Substitutions in a nanobody against a Nitrospirota tetracycline repressor-like protein

The target is a tetracycline repressor-like C-terminal domain-containing protein from Nitrospirota, possibly represented here by a single domain.

Target sequence: MLEFGLSDPLRRGCMMTNTVMELAPHEKDIALKVSGRLQMAEEGFFQLLTRAKQEGELAKNKDPRALARVLVTMMQGTIVMIKAGTPADAVRQTAEAALSILE

The site combines a loop, G56 to K60, with neighboring helices and the C-terminal E103. Its nonpolar residues include F45, L58, L99 and L102, and its acidic residues include E55, E57, E96 and E103. The binder is a 122-residue nanobody with binding loops CDR1, CDR2 and CDR3.Starting binder sequence: QVQLQESGGGLVQAGGSLRLSCAKSGRSLLNLKMGWFRQAPGKEREFVAAINLVTGRTNYADSVKGRFTILRDKGMNTAYLQMNSLEPEDTAVYYCAAGPSFRPGSDARIFWGQGTQVTVSS

The predicted pose of the binder on its target:
């Protein structure tokens, strides 16, 4: 059950984060495939944020590329913290802080 | 473009309860918050309550804490304002709002509904 509009990317990112943490430093081919998936996620956020800026939903002083990179980074970091057993309330607070960069 | 339609307003006796609904149509991933504002005659529009559609976190004006509850549906297209223990001072036009931020100083766009009248009689 999804409570959030962005929760599907978080689910898919969990698997990708696990792979990056465990395998990418040791295998060139896997590192390239995982890097490609992270770049696709960044590009998806970038396109969404660029459209939001054009339509006035994102403030004019926001940089869609920089924000997309931060969002991918925060998504991956949040997934690591969930796997480490971080309490749900702390995870929610982290997600809220991360999303606040869009305000 | 996001459009908002309020419903559920009306006349109620002091001490009573009322539930407002706001239906959001149109899609935007950056309208991360929905909320309610109100405006009594001769006064400025004031914040009542907000909910973050992603995290579920709620915020309330001090004047309504403990009496009002903001809720969202699971589809994140409808916000509700449950108003209990209503007082004559709650009489106002209630406006639904949606956007990424309701903070002063943000130039991000806020979308507004047309408003629904709530009247609390003694």
């Amino acid at each position: 059950m999804l409570e959030f509009g962005l929760s599907d990317p978080l689910r898919r990112g969990c698997m990708m984060t696990n792979t990056v943490m465990e395998l990418a430093p040791h295998e060139k081919d896997i590192a390239l495939k995982v890097s490609g998936r992270l770049q696709m996620a960044e590009e998806g956020f970038f396109q969404l944020l660029t459209r939001a800026k054009q339509e006035g939903e994102l403030a004019k002083n926001k940089d869609p590329r920089a924000l997309a990179r931060v969002l991918v980074t925060m998504m991956q970091g949040t997934i690591v913290m969930i796997k480490a057993g971080t309490p749900a309330d702390a995870v929610r607070q982290t997600a809220e802080a991360a999303l606040s960069i869009l305000e | 473009q996001v459009q908002l339609q309020e419903s559920g307003g009306g006349l109620v006796q002091a001490g009573g309860s009322l539930r407002l609904s706001c239906a959001k149509s149109g899609r935007s991933l950056l309208n991360l918050k929905m909320g309610w504002f109100r405006q009594a005659p001769g006064k400025e529009r004031e914040f009542v309550a907000a909910i973050n559609l992603v995290t579920g976190r709620t915020n309330y004006a001090d004047s309504v804490k403990g009496r009002f509850t903001i809720l969202r549906d699971k589809g994140m297209n409808t916000a509700y304002l449950q108003m209990n223990s209503l007082e004559p001072e709650d009489t106002a036009v209630y406006y639904c709002a949606a956007g990424p931020s309701f903070r002063p100083g943000s130039d991000a766009r806020i979308f507004w509904g047309q408003g629904t009248q709530v009247t609390v009689s003694s």

Numbering is sequential along each chain and follows no antibody scheme. All structures and binding effects described here are computed, and none has been measured. Each variant is made from, and compared with, the best design so far, called the working design.

1. The P100L variant is predicted to gain affinity. In CDR3, proline only grazes target E57, L102 and E103, whereas leucine rests against E57, L58 and L102. The longer nonpolar side chain probably fits better against the target's leucines. P100L enters the working design.

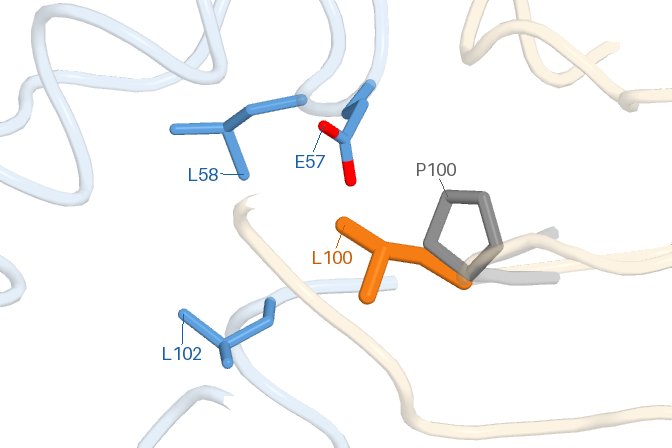
P100L near target E57, L58 and L102, with the old side chain gray, the new one orange and target residues blue. The close-ups each come from a single predicted structure, whose polar contacts are dashed; some don't hold up in repeat predictions, and the text doesn't count them.

2. L30Y is a predicted downgrade to binding. This CDR1 leucine lies among target L6, L48, L49, A52 and L58, and its backbone hydrogen-bonds to E57. With tyrosine, the binder cannot be placed reliably. A bulky ring with a polar tip may suit this aliphatic surface poorly, and leucine stays.

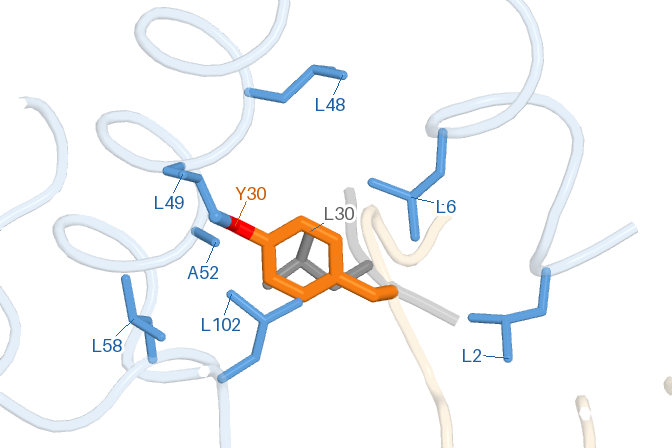
L30Y with target L6, L48, L49, A52 and L58.

3. Given A108V, binding is expected to be unaltered. Both side chains at this CDR3 position touch target A59, so the added methyl groups find no new partner. Alanine is retained.

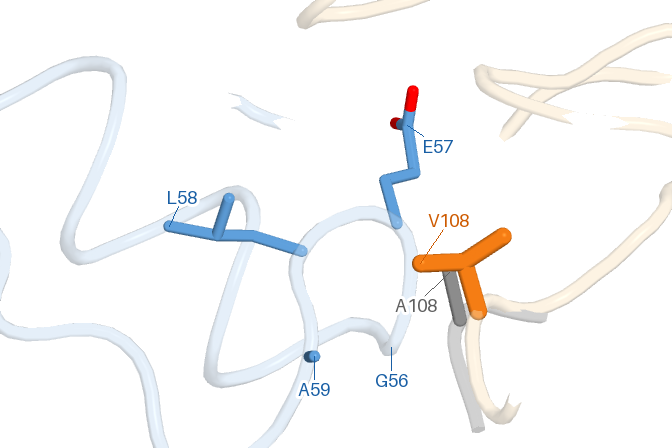
A108V beside target G56, E57, L58 and A59.

4. The L32H variant's modelled grip is no tighter or looser than before. This CDR1 residue exchanges contact with target F4 for contact and a hydrogen bond with E57. The gain and loss may offset each other, and the substitution is not kept.

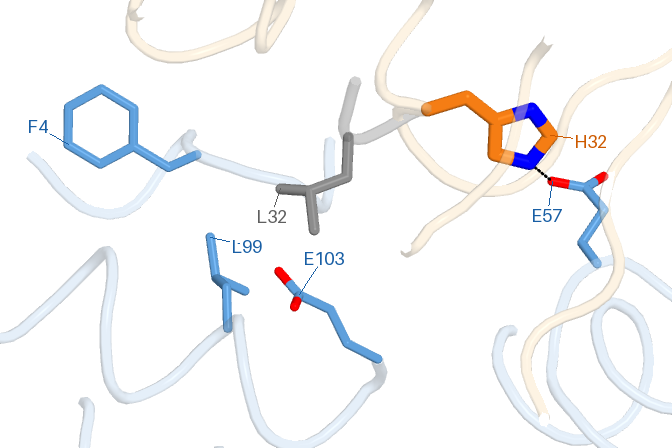
L32H with target F4, E57, L99 and E103.

5. The S101R variant keeps its predicted affinity. The CDR3 serine touches target E103, while arginine, despite its complementary charge, makes no lasting contact. Placing a positive residue near an acid does not ensure a salt bridge, and serine stays.

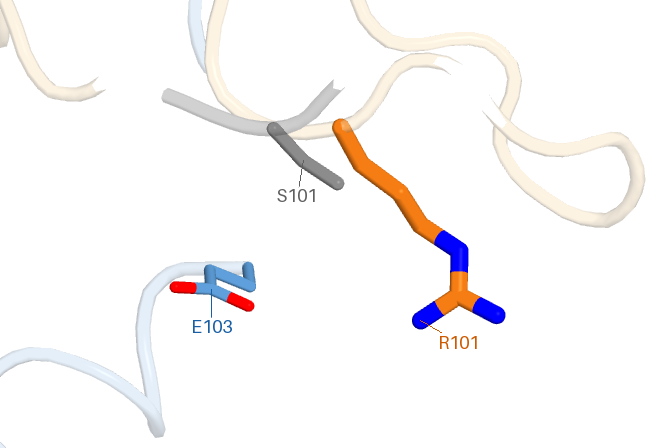
S101R and target E103.

6. D107G is computed to be neutral for binding. Removing this CDR3 side chain reduces contact with target A59. Elsewhere, a hydrogen bond to target E57 passes from binder S28 to the backbone of binder N31. The working design is unchanged.

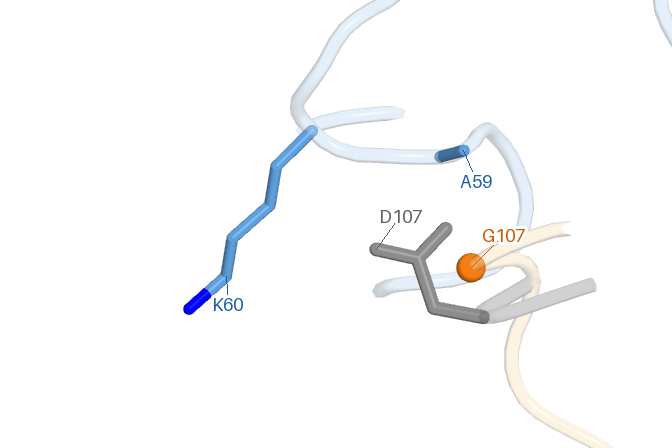
D107G beside target A59 and K60.

7. Given S28A and N31H in CDR1 with R109Y in CDR3, binding is expected to be diminished. Beforehand, S28 hydrogen-bonds to target E57, N31 brushes target F4 and G5, and R109 shares a backbone hydrogen bond with target G56. The variant has no dependable bound arrangement, so the loss cannot be assigned to a particular contact or substitution. None is kept.

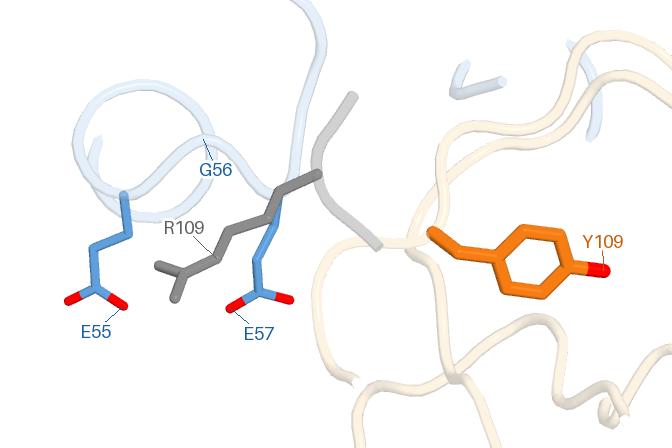
R109Y near target E55, G56 and E57, with the variant overlaid on the earlier design's pose.

8. The R109T variant's predicted grip is about as tight as before. Threonine still hydrogen-bonds to the backbone of target G56, and binder R27 gains a salt bridge with target E55. A positive charge at position 109 thus appears dispensable here, but threonine is not adopted.

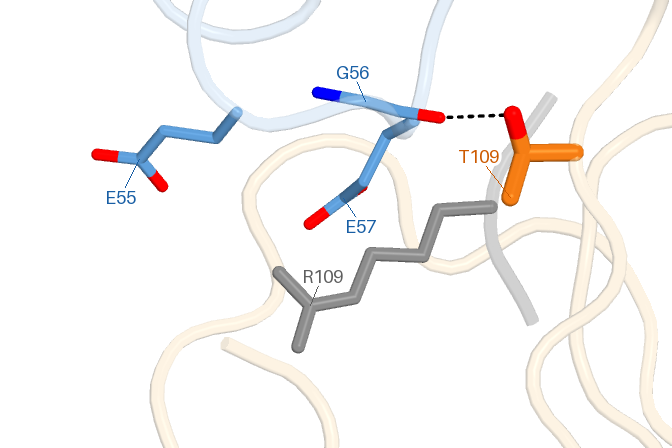
R109T with target E55, G56 and E57.

9. The N31S variant is predicted to retain its affinity. Light contact with target F4 and G5 gives way to hydrogen bonding with E57, through both backbone and side chain. Such bonds may only repay the cost of displacing water, and the variant is set aside.

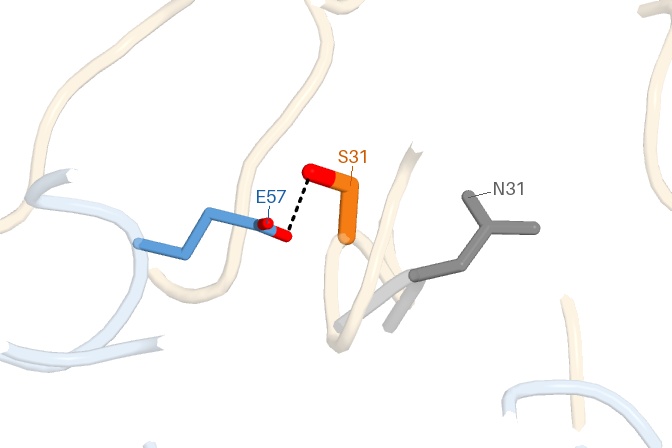
N31S and target E57, with the old binder overlaid on the new pose.

10. A108Y amounts to a neutral substitution for modelled binding. Tyrosine reaches target L58 and E103 in place of A59. Meanwhile, target E57 gains contact with binder L29 and loses its hydrogen bond to binder S28. The position seems to accept bulk without net benefit, and alanine stays.

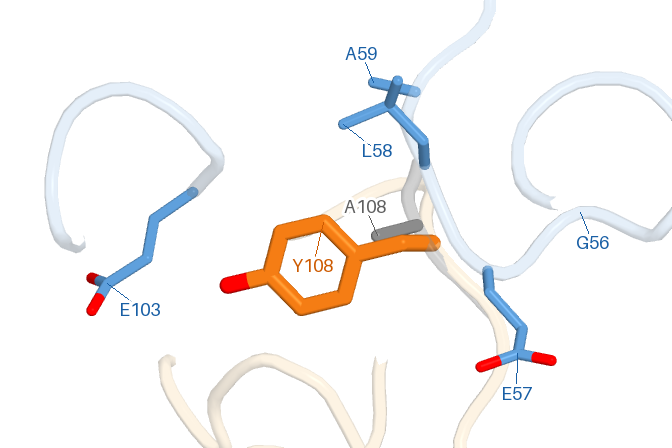
A108Y with target G56 to A59 and E103.

11. With L53I, binding is expected to stay about the same. Neither isomer at this CDR2 position touches the target consistently, which fits the lack of effect. Leucine is retained.

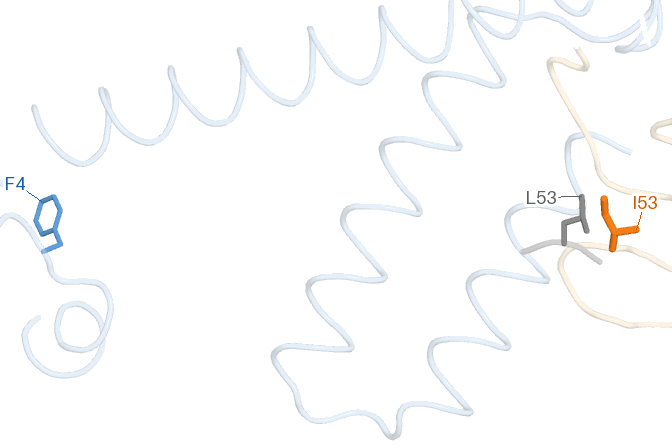
L53I and target F4.

12. The N52R variant's computed grip is tighter than before. The CDR2 asparagine scarcely reaches target E96. Arginine hydrogen-bonds to the E96 backbone, lies against L99 and forms a salt bridge with E103, while binder T55 gains a hydrogen bond to target E96. A long aliphatic stem with a positive tip plausibly suits a leucine flanked by acids. N52R joins the working design.

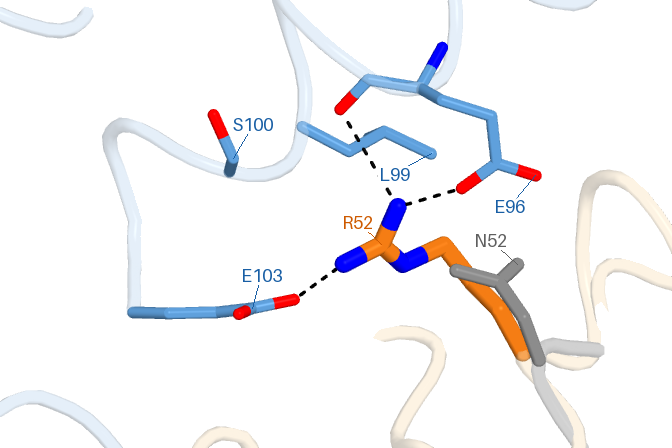
N52R with target E96, L99, S100 and E103.

13. The variant combining R57S in CDR2 with R109K and I110K in CDR3 gains predicted affinity. S57 preserves contact with target E96, and position 110 still has no stable partner. K109 keeps the backbone bond to target G56 and adds a hydrogen bond to the E55 backbone. Binder R103 gains packing and a salt bridge with target E103, while binder L29 and L30 leave target L48, and L30 loses its backbone bond to target E57. The new polar contacts may outweigh these losses, although no single substitution can be credited. All three are carried forward.

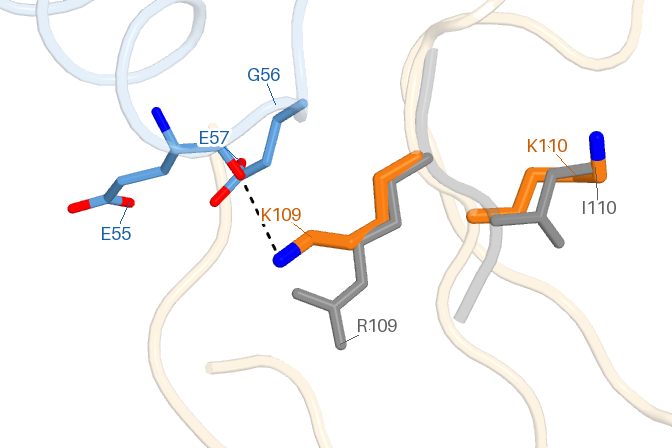
R109K and I110K near target E55, G56 and E57.

14. R27N is predicted to be neutral for binding. It removes a CDR1 positive charge lying near target R51, but asparagine finds no persistent partner. Binder L30 regains contact with target L48. Relieving the apparent repulsion brings no evident advantage, and arginine stays.

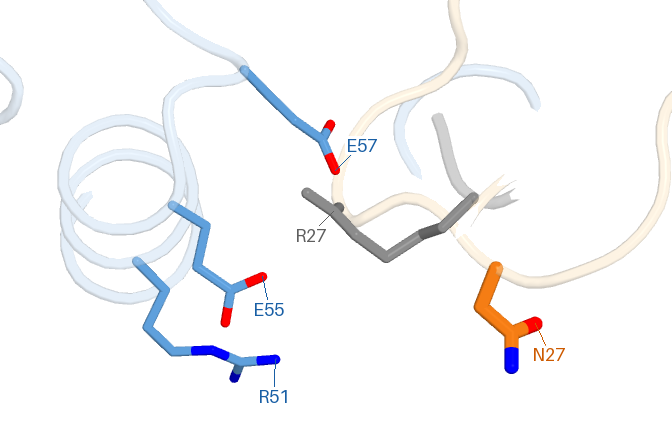
R27N with target R51, E55 and E57.

15. Given R103E, weaker binding is expected. The CDR3 arginine lies against target E103 and forms a salt bridge with it, whereas the binder's new glutamate puts a negative charge beside that same acid. Exchanging attraction for repulsion is the likely cause, and arginine is retained.

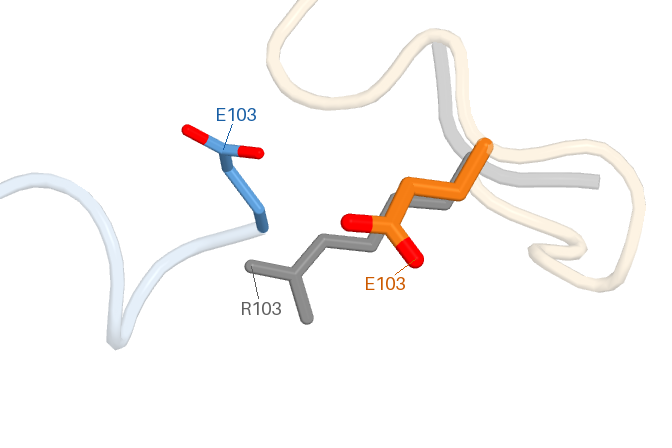
Binder R103E and target E103, with the old binder overlaid on the new pose.

16. With N31D, A108L and K109G, the modelled grip is far looser than before. The binder shifts on the target. D31 leaves target L99 to touch G5 and hydrogen-bond with L6 and S7, and binder L30 picks up target L6 and E57. L108 touches target E57 as well as A59, while G109 loses the hydrogen bonds to target E55 and G56. Binder K33 also loses its packing against target E103, and binder R52 loses its salt bridge with target E96 and its contact with L99. The new contacts apparently cannot replace the old, though the substitutions' separate effects are unresolved. None is kept.

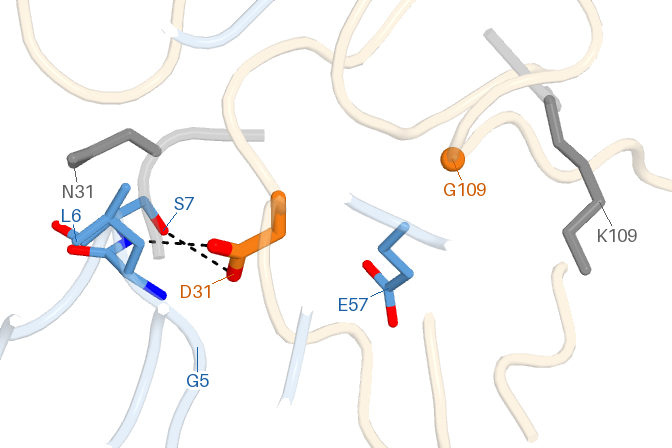
N31D and K109G with target G5, L6, S7 and E57, with the old binder overlaid on the new pose.

17. The N31G variant is computed to gain affinity. Asparagine rests on target L99, whereas glycine only skims L99 and L102. Binder R27 gains contact with target R51, and binder L29 loses contact with target A52. These contacts do not explain the gain, although glycine might let CDR1 adopt a less strained shape. N31G enters the working design.

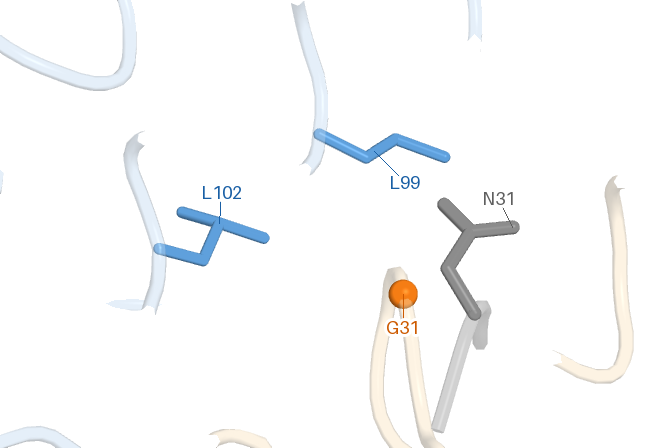
N31G near target L99 and L102.

18. K33H is a large predicted downgrade to binding. This CDR1 residue still touches target E103, but its salt bridge becomes a hydrogen bond. Binder L29 gains contact with target R51, A52 and E55, while binder R27 loses its packing on target R51 and its salt bridge with E57, and binder L30 leaves target F45. Histidine is shorter than lysine and mostly uncharged, so both lost charge pairing and the rearranged CDR1 contacts may contribute. Lysine stays.

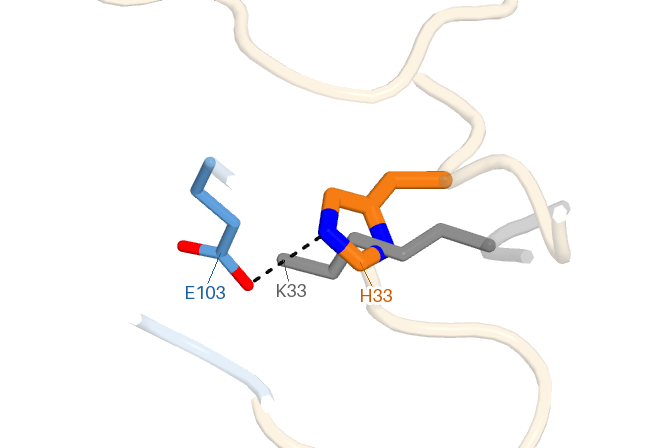
K33H and target E103.

The best design overall is variant 17, which carries N31G, N52R, R57S, P100L, R109K and I110K. It is predicted to bind far better than the starting nanobody, and its interface is modelled with confidence.

Final binder sequence: QVQLQESGGGLVQAGGSLRLSCAKSGRSLLGLKMGWFRQAPGKEREFVAAIRLVTGSTNYADSVKGRFTILRDKGMNTAYLQMNSLEPEDTAVYYCAAGLSFRPGSDAKKFWGQGTQVTVSS

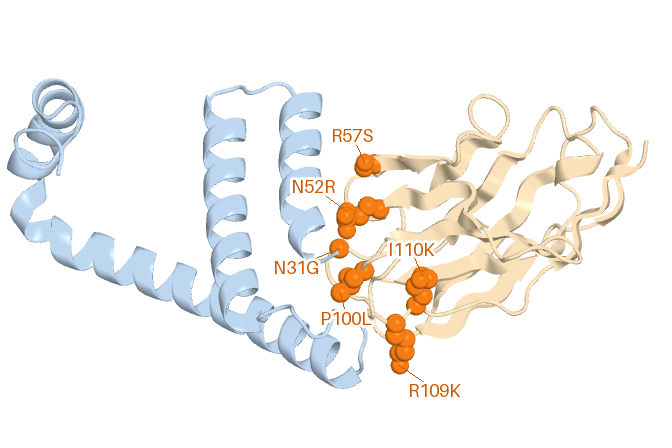
The final complex, with the target pale blue, the binder pale orange and side chains that differ from the start as orange spheres.

The predictions favor long, positive side chains at binder positions 33, 52 and 103, all pairing with target E103, with R52 also reaching target E96 and L99. Placement matters, since arginine at binder position 101 adds nothing. They also favor leucine at binder position 30, against target F45, L99 and L102, and at position 100, against target L58.

Along the target loop, binder K109 holds G56 through its backbone, although lysine's predicted benefit is seen only together with R57S and I110K. Glycine is favored at binder position 31, for reasons the contacts leave open. Extra bulk at position 108 and new hydrogen bonds from positions 31 or 32 bring no predicted gain on their own. The binder changes to avoid, on these predictions, are histidine at 33, an acid at 103, tyrosine at 30, and the combinations S28A/N31H/R109Y and N31D/A108L/K109G.